# Fitting a minibinder to a tetratricopeptide repeat protein

How does a binder cover a greasy surface without stranding the charges around it? This site, on a tetratricopeptide repeat protein from Streptomyces scopuliridis, mixes leucine, valine and alanine with acidic and basic side chains. Burying the nonpolar groups is favorable, but burying a charge without a partner is costly.

Target sequence: MPCVRARRNCDKALTSLHNLAGVLDIERNTLGENHPSTLTTCHNLAAVLHHQEHHDLAAVEMAAVLSARRRVLGPEHPDTLSTQRWLDTINAARGEP

Starting binder, 89 residues: SDEEAGKTYLRIWKENPESREYLKRRPGVTQVAIFGLVEMGLIEEAAEPLGALSESDKRQLRILVKKAIEKADPENAERFKEFLKYLNQ

Structure prediction before any mutation:
């Protein structure tokens, strides 16, 4: 469980993050920052950051997705509401006293 | 809130060098943080995240800041005008 198991979990999470970052770069350049597909990739990226215990980065990422989804999809769209729920979960994990 | 996201961004930017490389690839996150900081009146602080933006990203940010100036109430419009001076340096 020590270094070897933790290292394997890090490698899988790191691979997922690298893959999502690559997809995001392509989507940003071809579809734009605010395209629904690009926002989905950003949402998934924030979820991966949260699972990696990078809660502060996940929070800033998810807040940006929420801001964009409110503008593009509207405040009551299911995807916007999902992003809000994830942000609430991430903020709770950031160590409210 | 947008205020908390901006302050969180600044803390990460200042305190975590590895996170800087991630944030440089995420201009949309930086943009949201900058807007939050400006709307709180933290104009000098909002200039620090500009280090995460390419020149292309800064050009896009200028467009958005100018639009915000046109649409904002007088207080926020003045804050964005002051920020624009940093962006044009």
């Amino acid at each position: 469980m020590p270094c070897v198991r933790a290292r394997r979990n890090c490698d899988k999470a790191l691979t997922s993050l690298h893959n999502l970052a690559g997809v995001l770069d392509i989507e940003r350049n071809t579809l734009g920052e605010n395209h629904p597909s690009t926002l989905t990739t950003c949402h998934n990226l924030a979820a991966v950051l949260h699972h990696q215990e990078h809660h502060d980065l996940a929070a800033v990422e998810m807040a940006a997705v929420l801001s964009a989804r409110r503008r593009v999809l509207g405040p009551e769209h299911p995807d916007t509401l999902s992003t809000q729920r994830w942000l609430d979960t991430i903020n709770a994990a950031r160590g409210e006293p | 809130s947008d205020e908390e996201a901006g302050k969180t961004y600044l803390r990460i930017w200042k305190e975590n060098p590895e996170s800087r490389e991630y944030l440089k690839r995420r201009p949309g996150v930086t943009q949201v943080a900058i807007f939050g900081l400006v709307e709180m009146g933290l104009i000098e602080e909002a200039a620090e995240p500009l280090g995460a933006l390419s020149e292309s990203d800064k050009r896009q940010l200028r467009i958005l800041v100018k639009k915000a100036i046109e649409k904002a109430d007088p207080e926020n419009a003045e804050r964005f005008k002051e920020f624009l001076k940093y962006l044009n340096q």

All structures and outcomes here come from computation, not experiment. Each mutant changes the binder and is compared with the incumbent, the best design so far.

## The central patch and its charged rim

Binder Tyr9 grazes target Val60, while Ile12, also in helix 1, rests on target Asp56, Leu57 and Val60. What does Y9Q + I12Y do?

Prediction: The mutant ranks far worse, with no reliable docking. Tyrosine may be too bulky for the space that isoleucine fills.

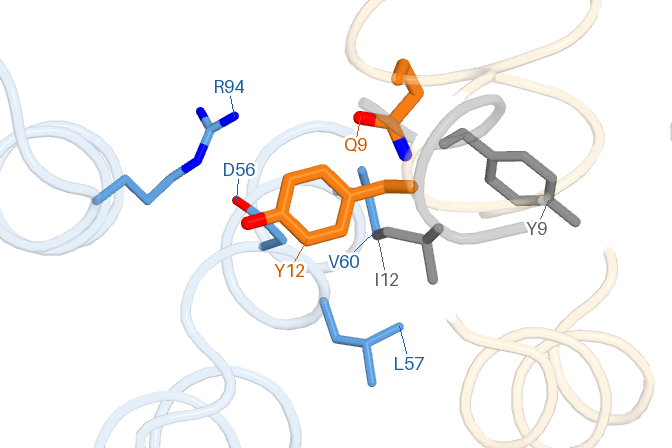
Y9Q + I12Y overlaid on the incumbent's pose near target Asp56, Leu57 and Val60, with old side chains gray, new ones orange and target residues blue. Here and below, any dashes link polar atoms that lie close in one sampled model; the text follows the consensus of the predictions, so the two can differ.

Binder Arg25 forms a salt bridge with target Asp25. Its loop neighbor Arg26 lies against target Leu24 and pairs with Glu61. How does R25Y + R26V fare?

Prediction: Binding is much weaker, and the pose is uncertain. Neither replacement can pair with a carboxylate, a likely cause.

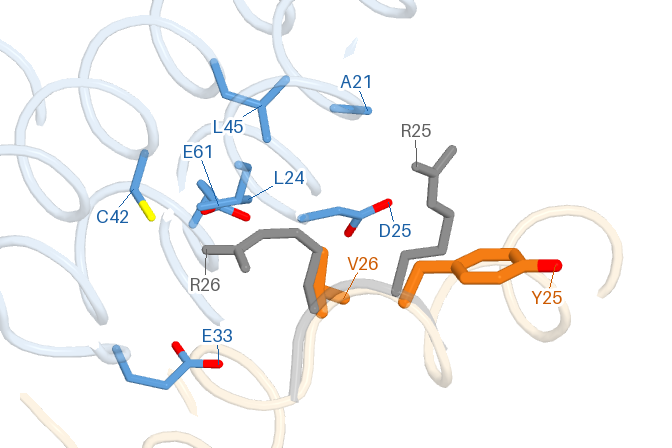
R25Y + R26V overlaid on the incumbent's pose near target Leu24, Asp25 and Glu61.

Binder Ser19 touches target Leu57, Tyr9 grazes Val60, and Pro27 brushes Arg28 and Glu33. What about Y9I + S19E + P27V?

Prediction: It ranks far lower, without a dependable pose. Placing a charge beside leucine may hurt, as may removing proline from the start of helix 3.

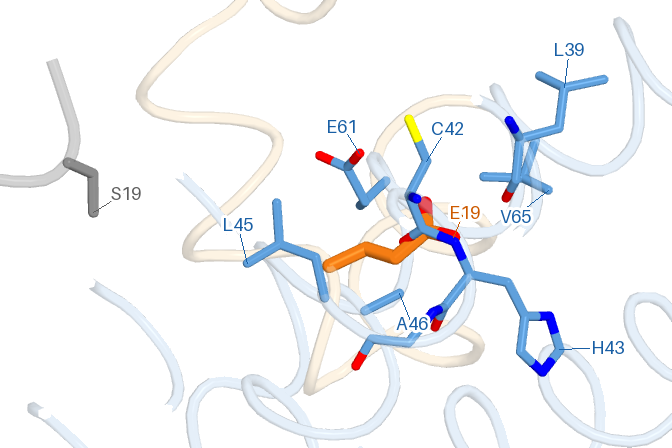
S19E overlaid on the incumbent's pose, with target Leu45 and Glu61.

## Helix 3 and the alanine patch

Binder Val32 sits on target Ala64, while Lys71, in helix 5, has no lasting contact. Where does V32F + K71Q land?

Prediction: It ranks far better and becomes the incumbent. Phe32 covers target Ala63, Ala64 and Ser67, whose small side chains plausibly leave room for a ring. Gln71 makes no lasting contact, so Phe32 is the likelier cause, though it is not tested alone. Binder Tyr9 also settles onto target Val60, while Ile12 loses Val60 and Val29 loosens from Ala64.

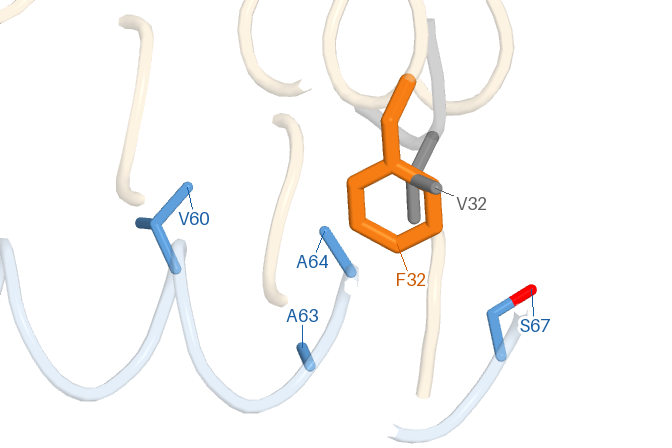
V32F beside target Ala63, Ala64 and Ser67.

## The tyrosines and arginines of the binding face

Binder Tyr22, in helix 2, lies on target Leu45, Leu57 and Glu61 and hydrogen-bonds to Glu61. Asp2 skims target Ser67. What follows from D2E + Y22F?

Prediction: The mutant ranks worse. Glu2 still only skims Ser67. Phe22 contacts target Leu45, Leu49 and Leu57 but has no hydroxyl for Glu61, which probably explains the drop.

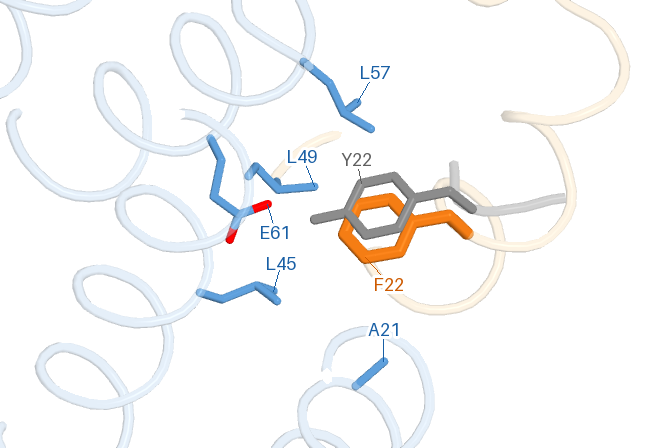
Y22F among target Leu45, Leu49, Leu57 and Glu61.

Binder Tyr9 now rests on target Val60, and Gly28 brushes Glu33. How does Y9D + G28P compare?

Prediction: Binding is far weaker, with no trustworthy pose. Aspartate is a poor partner for valine, and proline may strain helix 3.

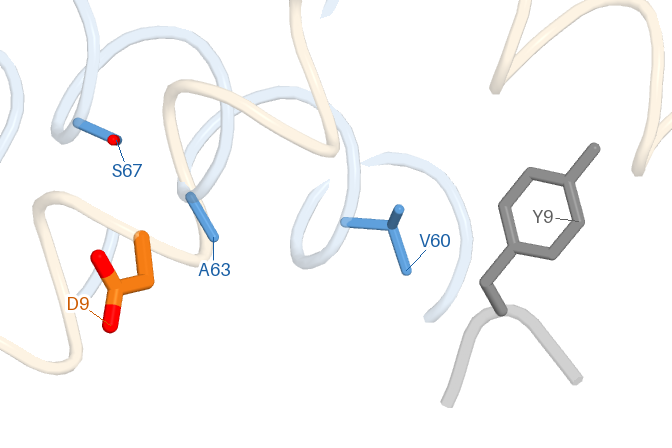
Y9D overlaid on the incumbent's pose near target Val60.

Binder Leu23 contacts target Leu57. Arg26 lies along target Leu24 and Leu45, near the like-charged Arg28, and pairs with Glu61. What happens with L23F + R26A?

Prediction: This one ranks much lower, and its placement is unreliable. Alanine offers neither arginine's reach nor its charge, and phenylalanine may crowd Leu57.

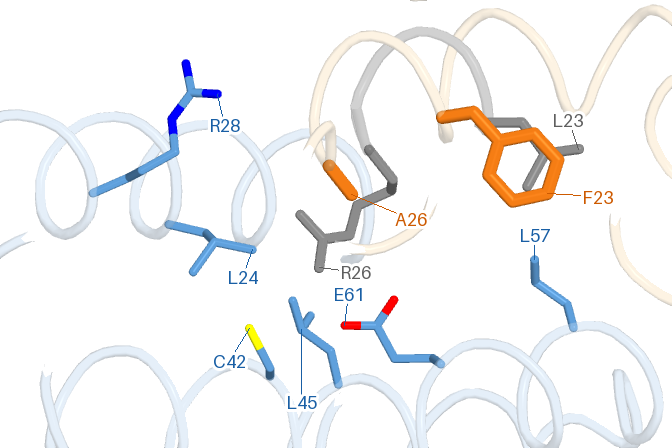
L23F + R26A with target Leu24, Leu45, Leu57 and Glu61.

Binder Tyr9 covers target Val60, and Tyr22 spans Leu45, Leu57 and Glu61. What is the effect of Y9L + Y22K?

Prediction: The mutant ranks far worse and finds no convincing pose. Lysine could in principle pair with Glu61, but probably cannot replace a ring among leucines.

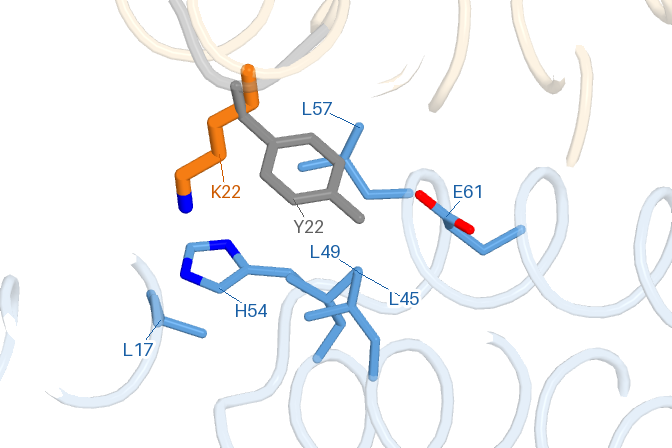
Y22K overlaid on the incumbent's pose near target Leu45, Leu57 and Glu61.

Binder Arg25 touches target Ala21 and pairs with Asp25, while Arg26 pairs with Glu61. Where does R25Q + R26E rank?

Prediction: Far lower, with no dependable docking. Both positive charges are gone, and Glu26 would be expected to repel target Glu61.

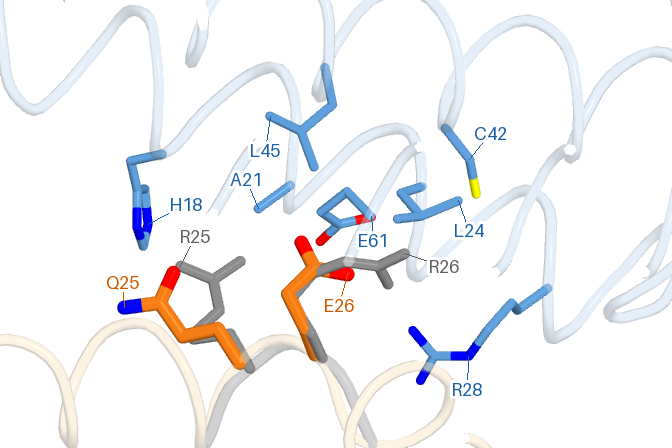
R25Q + R26E overlaid on the incumbent's pose near target Ala21, Arg28 and Glu61.

## Helix 1 and the acidic edge

Binder Thr8 contacts target Asp56 and Val60 and hydrogen-bonds to Arg94. Arg11 pairs with Asp56 but also sits near Arg94. What does T8R + R11E bring?

Prediction: Binding is much weaker. Arg8 lies against target Ala59, Val60 and Arg94, trading a hydrogen bond for a like-charge encounter. Glu11 has no lasting partner, and binder Tyr22 packs less against target Glu61. Poorer charge matching is the likely reason.

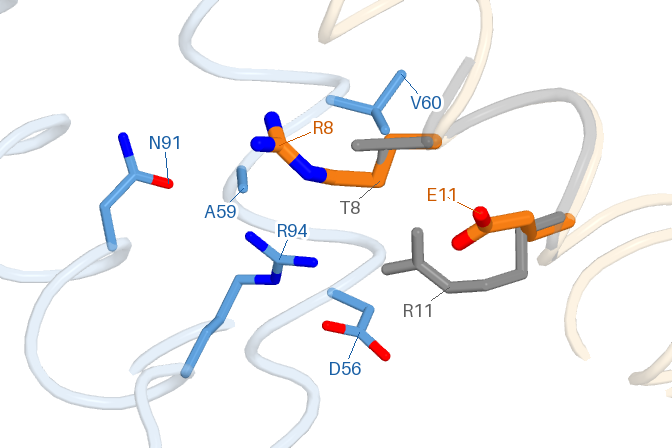
T8R + R11E beside target Asp56, Val60 and Arg94.

Binder Arg11 pairs with target Asp56, and Leu23 touches Leu57. How about R11M + L23Q?

Prediction: It ranks far worse, leaving the pose in doubt. Methionine cannot form the salt bridge, and glutamine puts a polar group against leucine; either could be responsible.

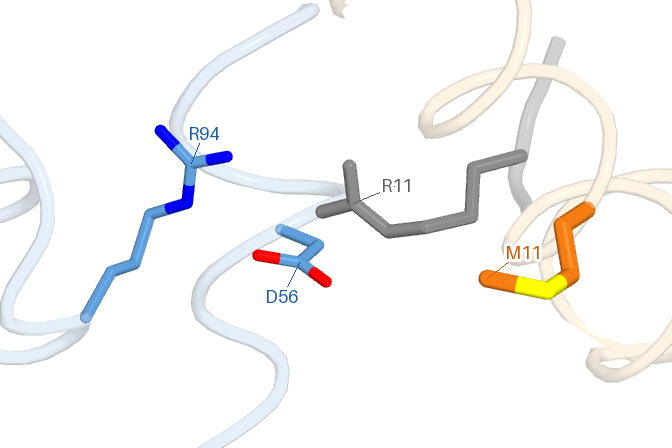
R11M overlaid on the incumbent's pose near target Asp56 and Arg94.

## Along helices 2 and 3

Binder Val29 grazes target Val60, Glu61 and Ala64, while Phe32 covers Ala63, Ala64 and Ser67. What comes of V29T + F32L?

Prediction: The mutant ranks much lower. Thr29 contacts Val60 and gains a hydrogen bond to Glu61, but Leu32 reaches only Ala64, and binder Ser19 leaves target Leu57. The lost coverage seems to outweigh the new bond.

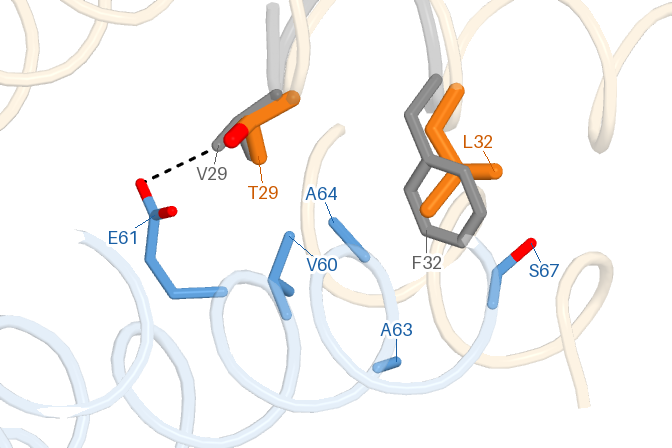
V29T + F32L with target Glu61, Ala63, Ala64 and Ser67.

Binder Tyr22, Leu23 and Arg26 together cover target Leu24, Leu45 and Leu57, with Tyr22 and Arg26 both bonding to Glu61. How does Y22I + L23F + R26Q do?

Prediction: Binding is far weaker, and no firm pose emerges. Removing both of these partners of Glu61 is a plausible cause.

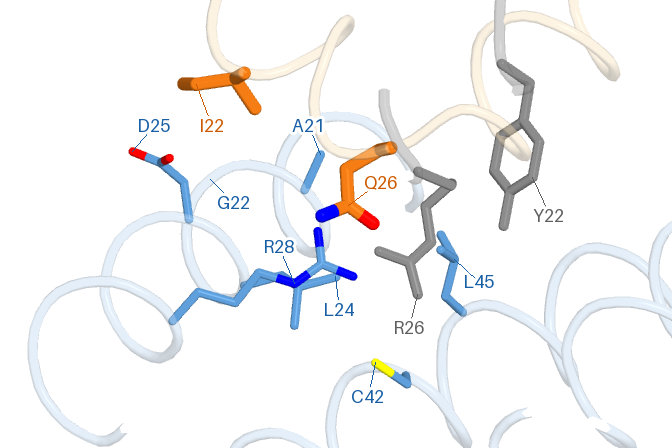
Y22I + R26Q with target Leu24, Arg28 and Leu45.

Binder Ala5 skims target Val60 and Ala63, Arg25 meets Ala21 and Asp25, and Val29 grazes Val60, Glu61 and Ala64. What about A5I + R25I + V29Y?

Prediction: It ranks far worse, with no credible docking. Isoleucine cannot pair with Asp25, and the added bulk at positions 5 and 29 may not fit.

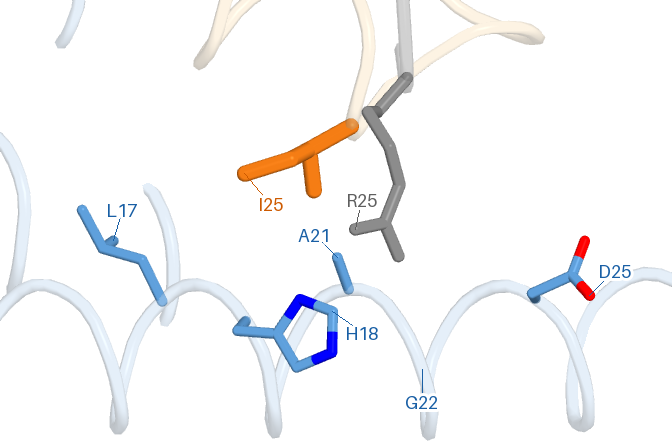
R25I beside target Ala21 and Asp25.

## The periphery and the face over Ser67

Binder Asp2 skims target Ser67, and the loop residues Asn16 and Asp73 have no lasting contacts. Where does D2E + N16E + D73S fall?

Prediction: It ranks better and takes over as the incumbent. Glu2 still skims Ser67, Ser73 makes no lasting contact, and Glu16 sits near the like-charged target Asp56. Binder Arg11 is no longer close to target Arg94, and Ser19 leaves Leu57. These contacts do not clearly explain the gain, and no single change can take credit.

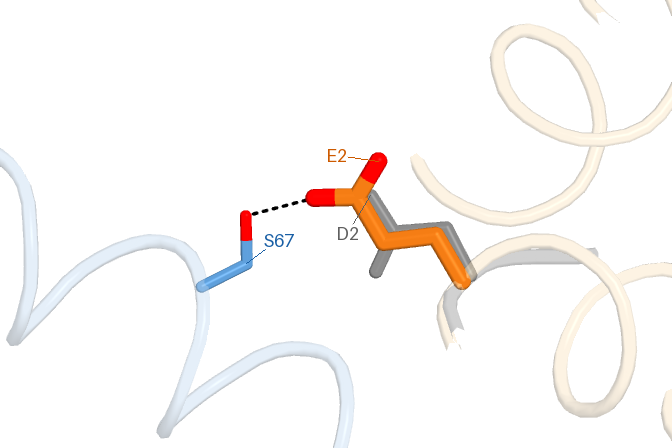
D2E near target Ser67.

Binder Glu2 brushes target Ser67, and Phe32 lies across Ala63, Ala64 and Ser67. What does E2L + F32H do?

Prediction: The mutant ranks lower. His32 keeps all three partners, and Leu2 reaches Ala63. Binder Ser19 and Val29 gain target Leu57 and Val60 respectively, while Tyr9 loses Val60. A more polar ring may suit the alanines less well.

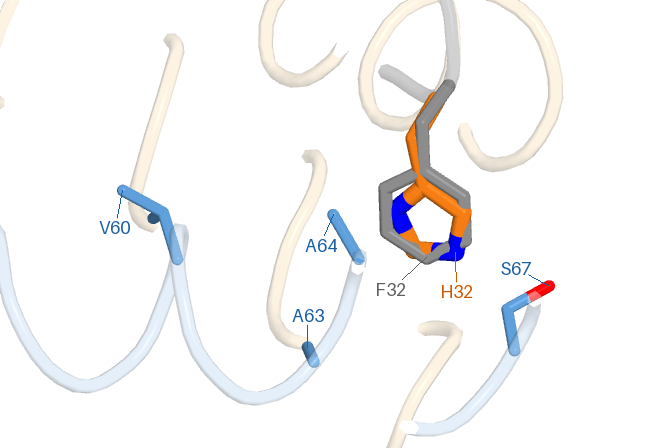
F32H over target Ala63, Ala64 and Ser67.

Binder Arg11 pairs with target Asp56, and Phe32 covers the alanine patch. How does R11Y + F32I compare?

Prediction: Binding is much weaker, without a reliable pose. Giving up both a positive charge and a broad ring at position 32 probably costs too much.

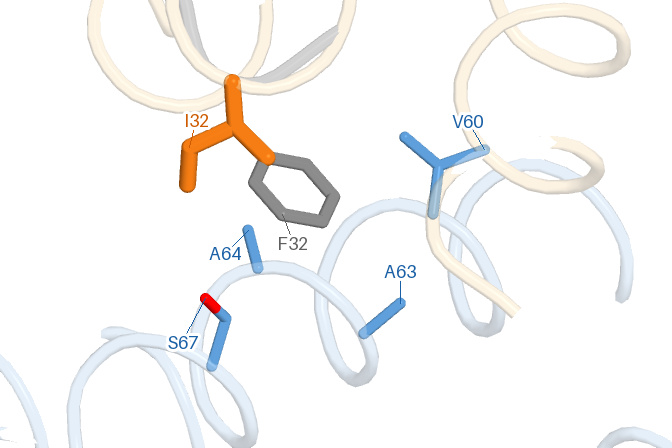
F32I overlaid on the incumbent's pose near target Ala63, Ala64 and Ser67.

## What this target wants

The best design carries D2E + N16E + V32F + K71Q + D73S. It ranks far better than the start, and its interface is predicted with confidence.

Final binder: SEEEAGKTYLRIWKEEPESREYLKRRPGVTQFAIFGLVEMGLIEEAAEPLGALSESDKRQLRILVKKAIEQASPENAERFKEFLKYLNQ

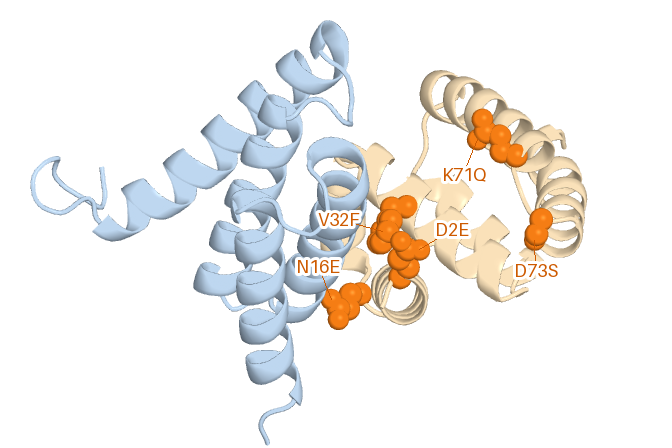
The final complex, with the target pale blue, the binder pale orange and side chains that differ from the start as orange spheres.

The predictions favor a broad nonpolar ring at binder position 32, over target Ala63, Ala64 and Ser67. Designs with valine, leucine, isoleucine or histidine there rank below their phenylalanine counterparts. They also favor Tyr22, whose ring covers target Leu45, Leu49 and Leu57 while its hydroxyl bonds to Glu61. Binder Tyr9, Ile12 and Leu23 complete the nonpolar cover over target Val60 and Leu57.

At the rim, the favored pairings are binder Arg26 with target Glu61, Arg11 with Asp56, and Thr8 with Arg94. Every mutant replacing binder Arg25 also ranks far lower, although its salt bridge to target Asp25 is not among the final contacts.

The predictions argue against removing these arginines, placing a positive charge at binder position 8, or putting polar groups against the target's leucines and valine. Since every mutant combines changes, each preference for a single position remains an inference.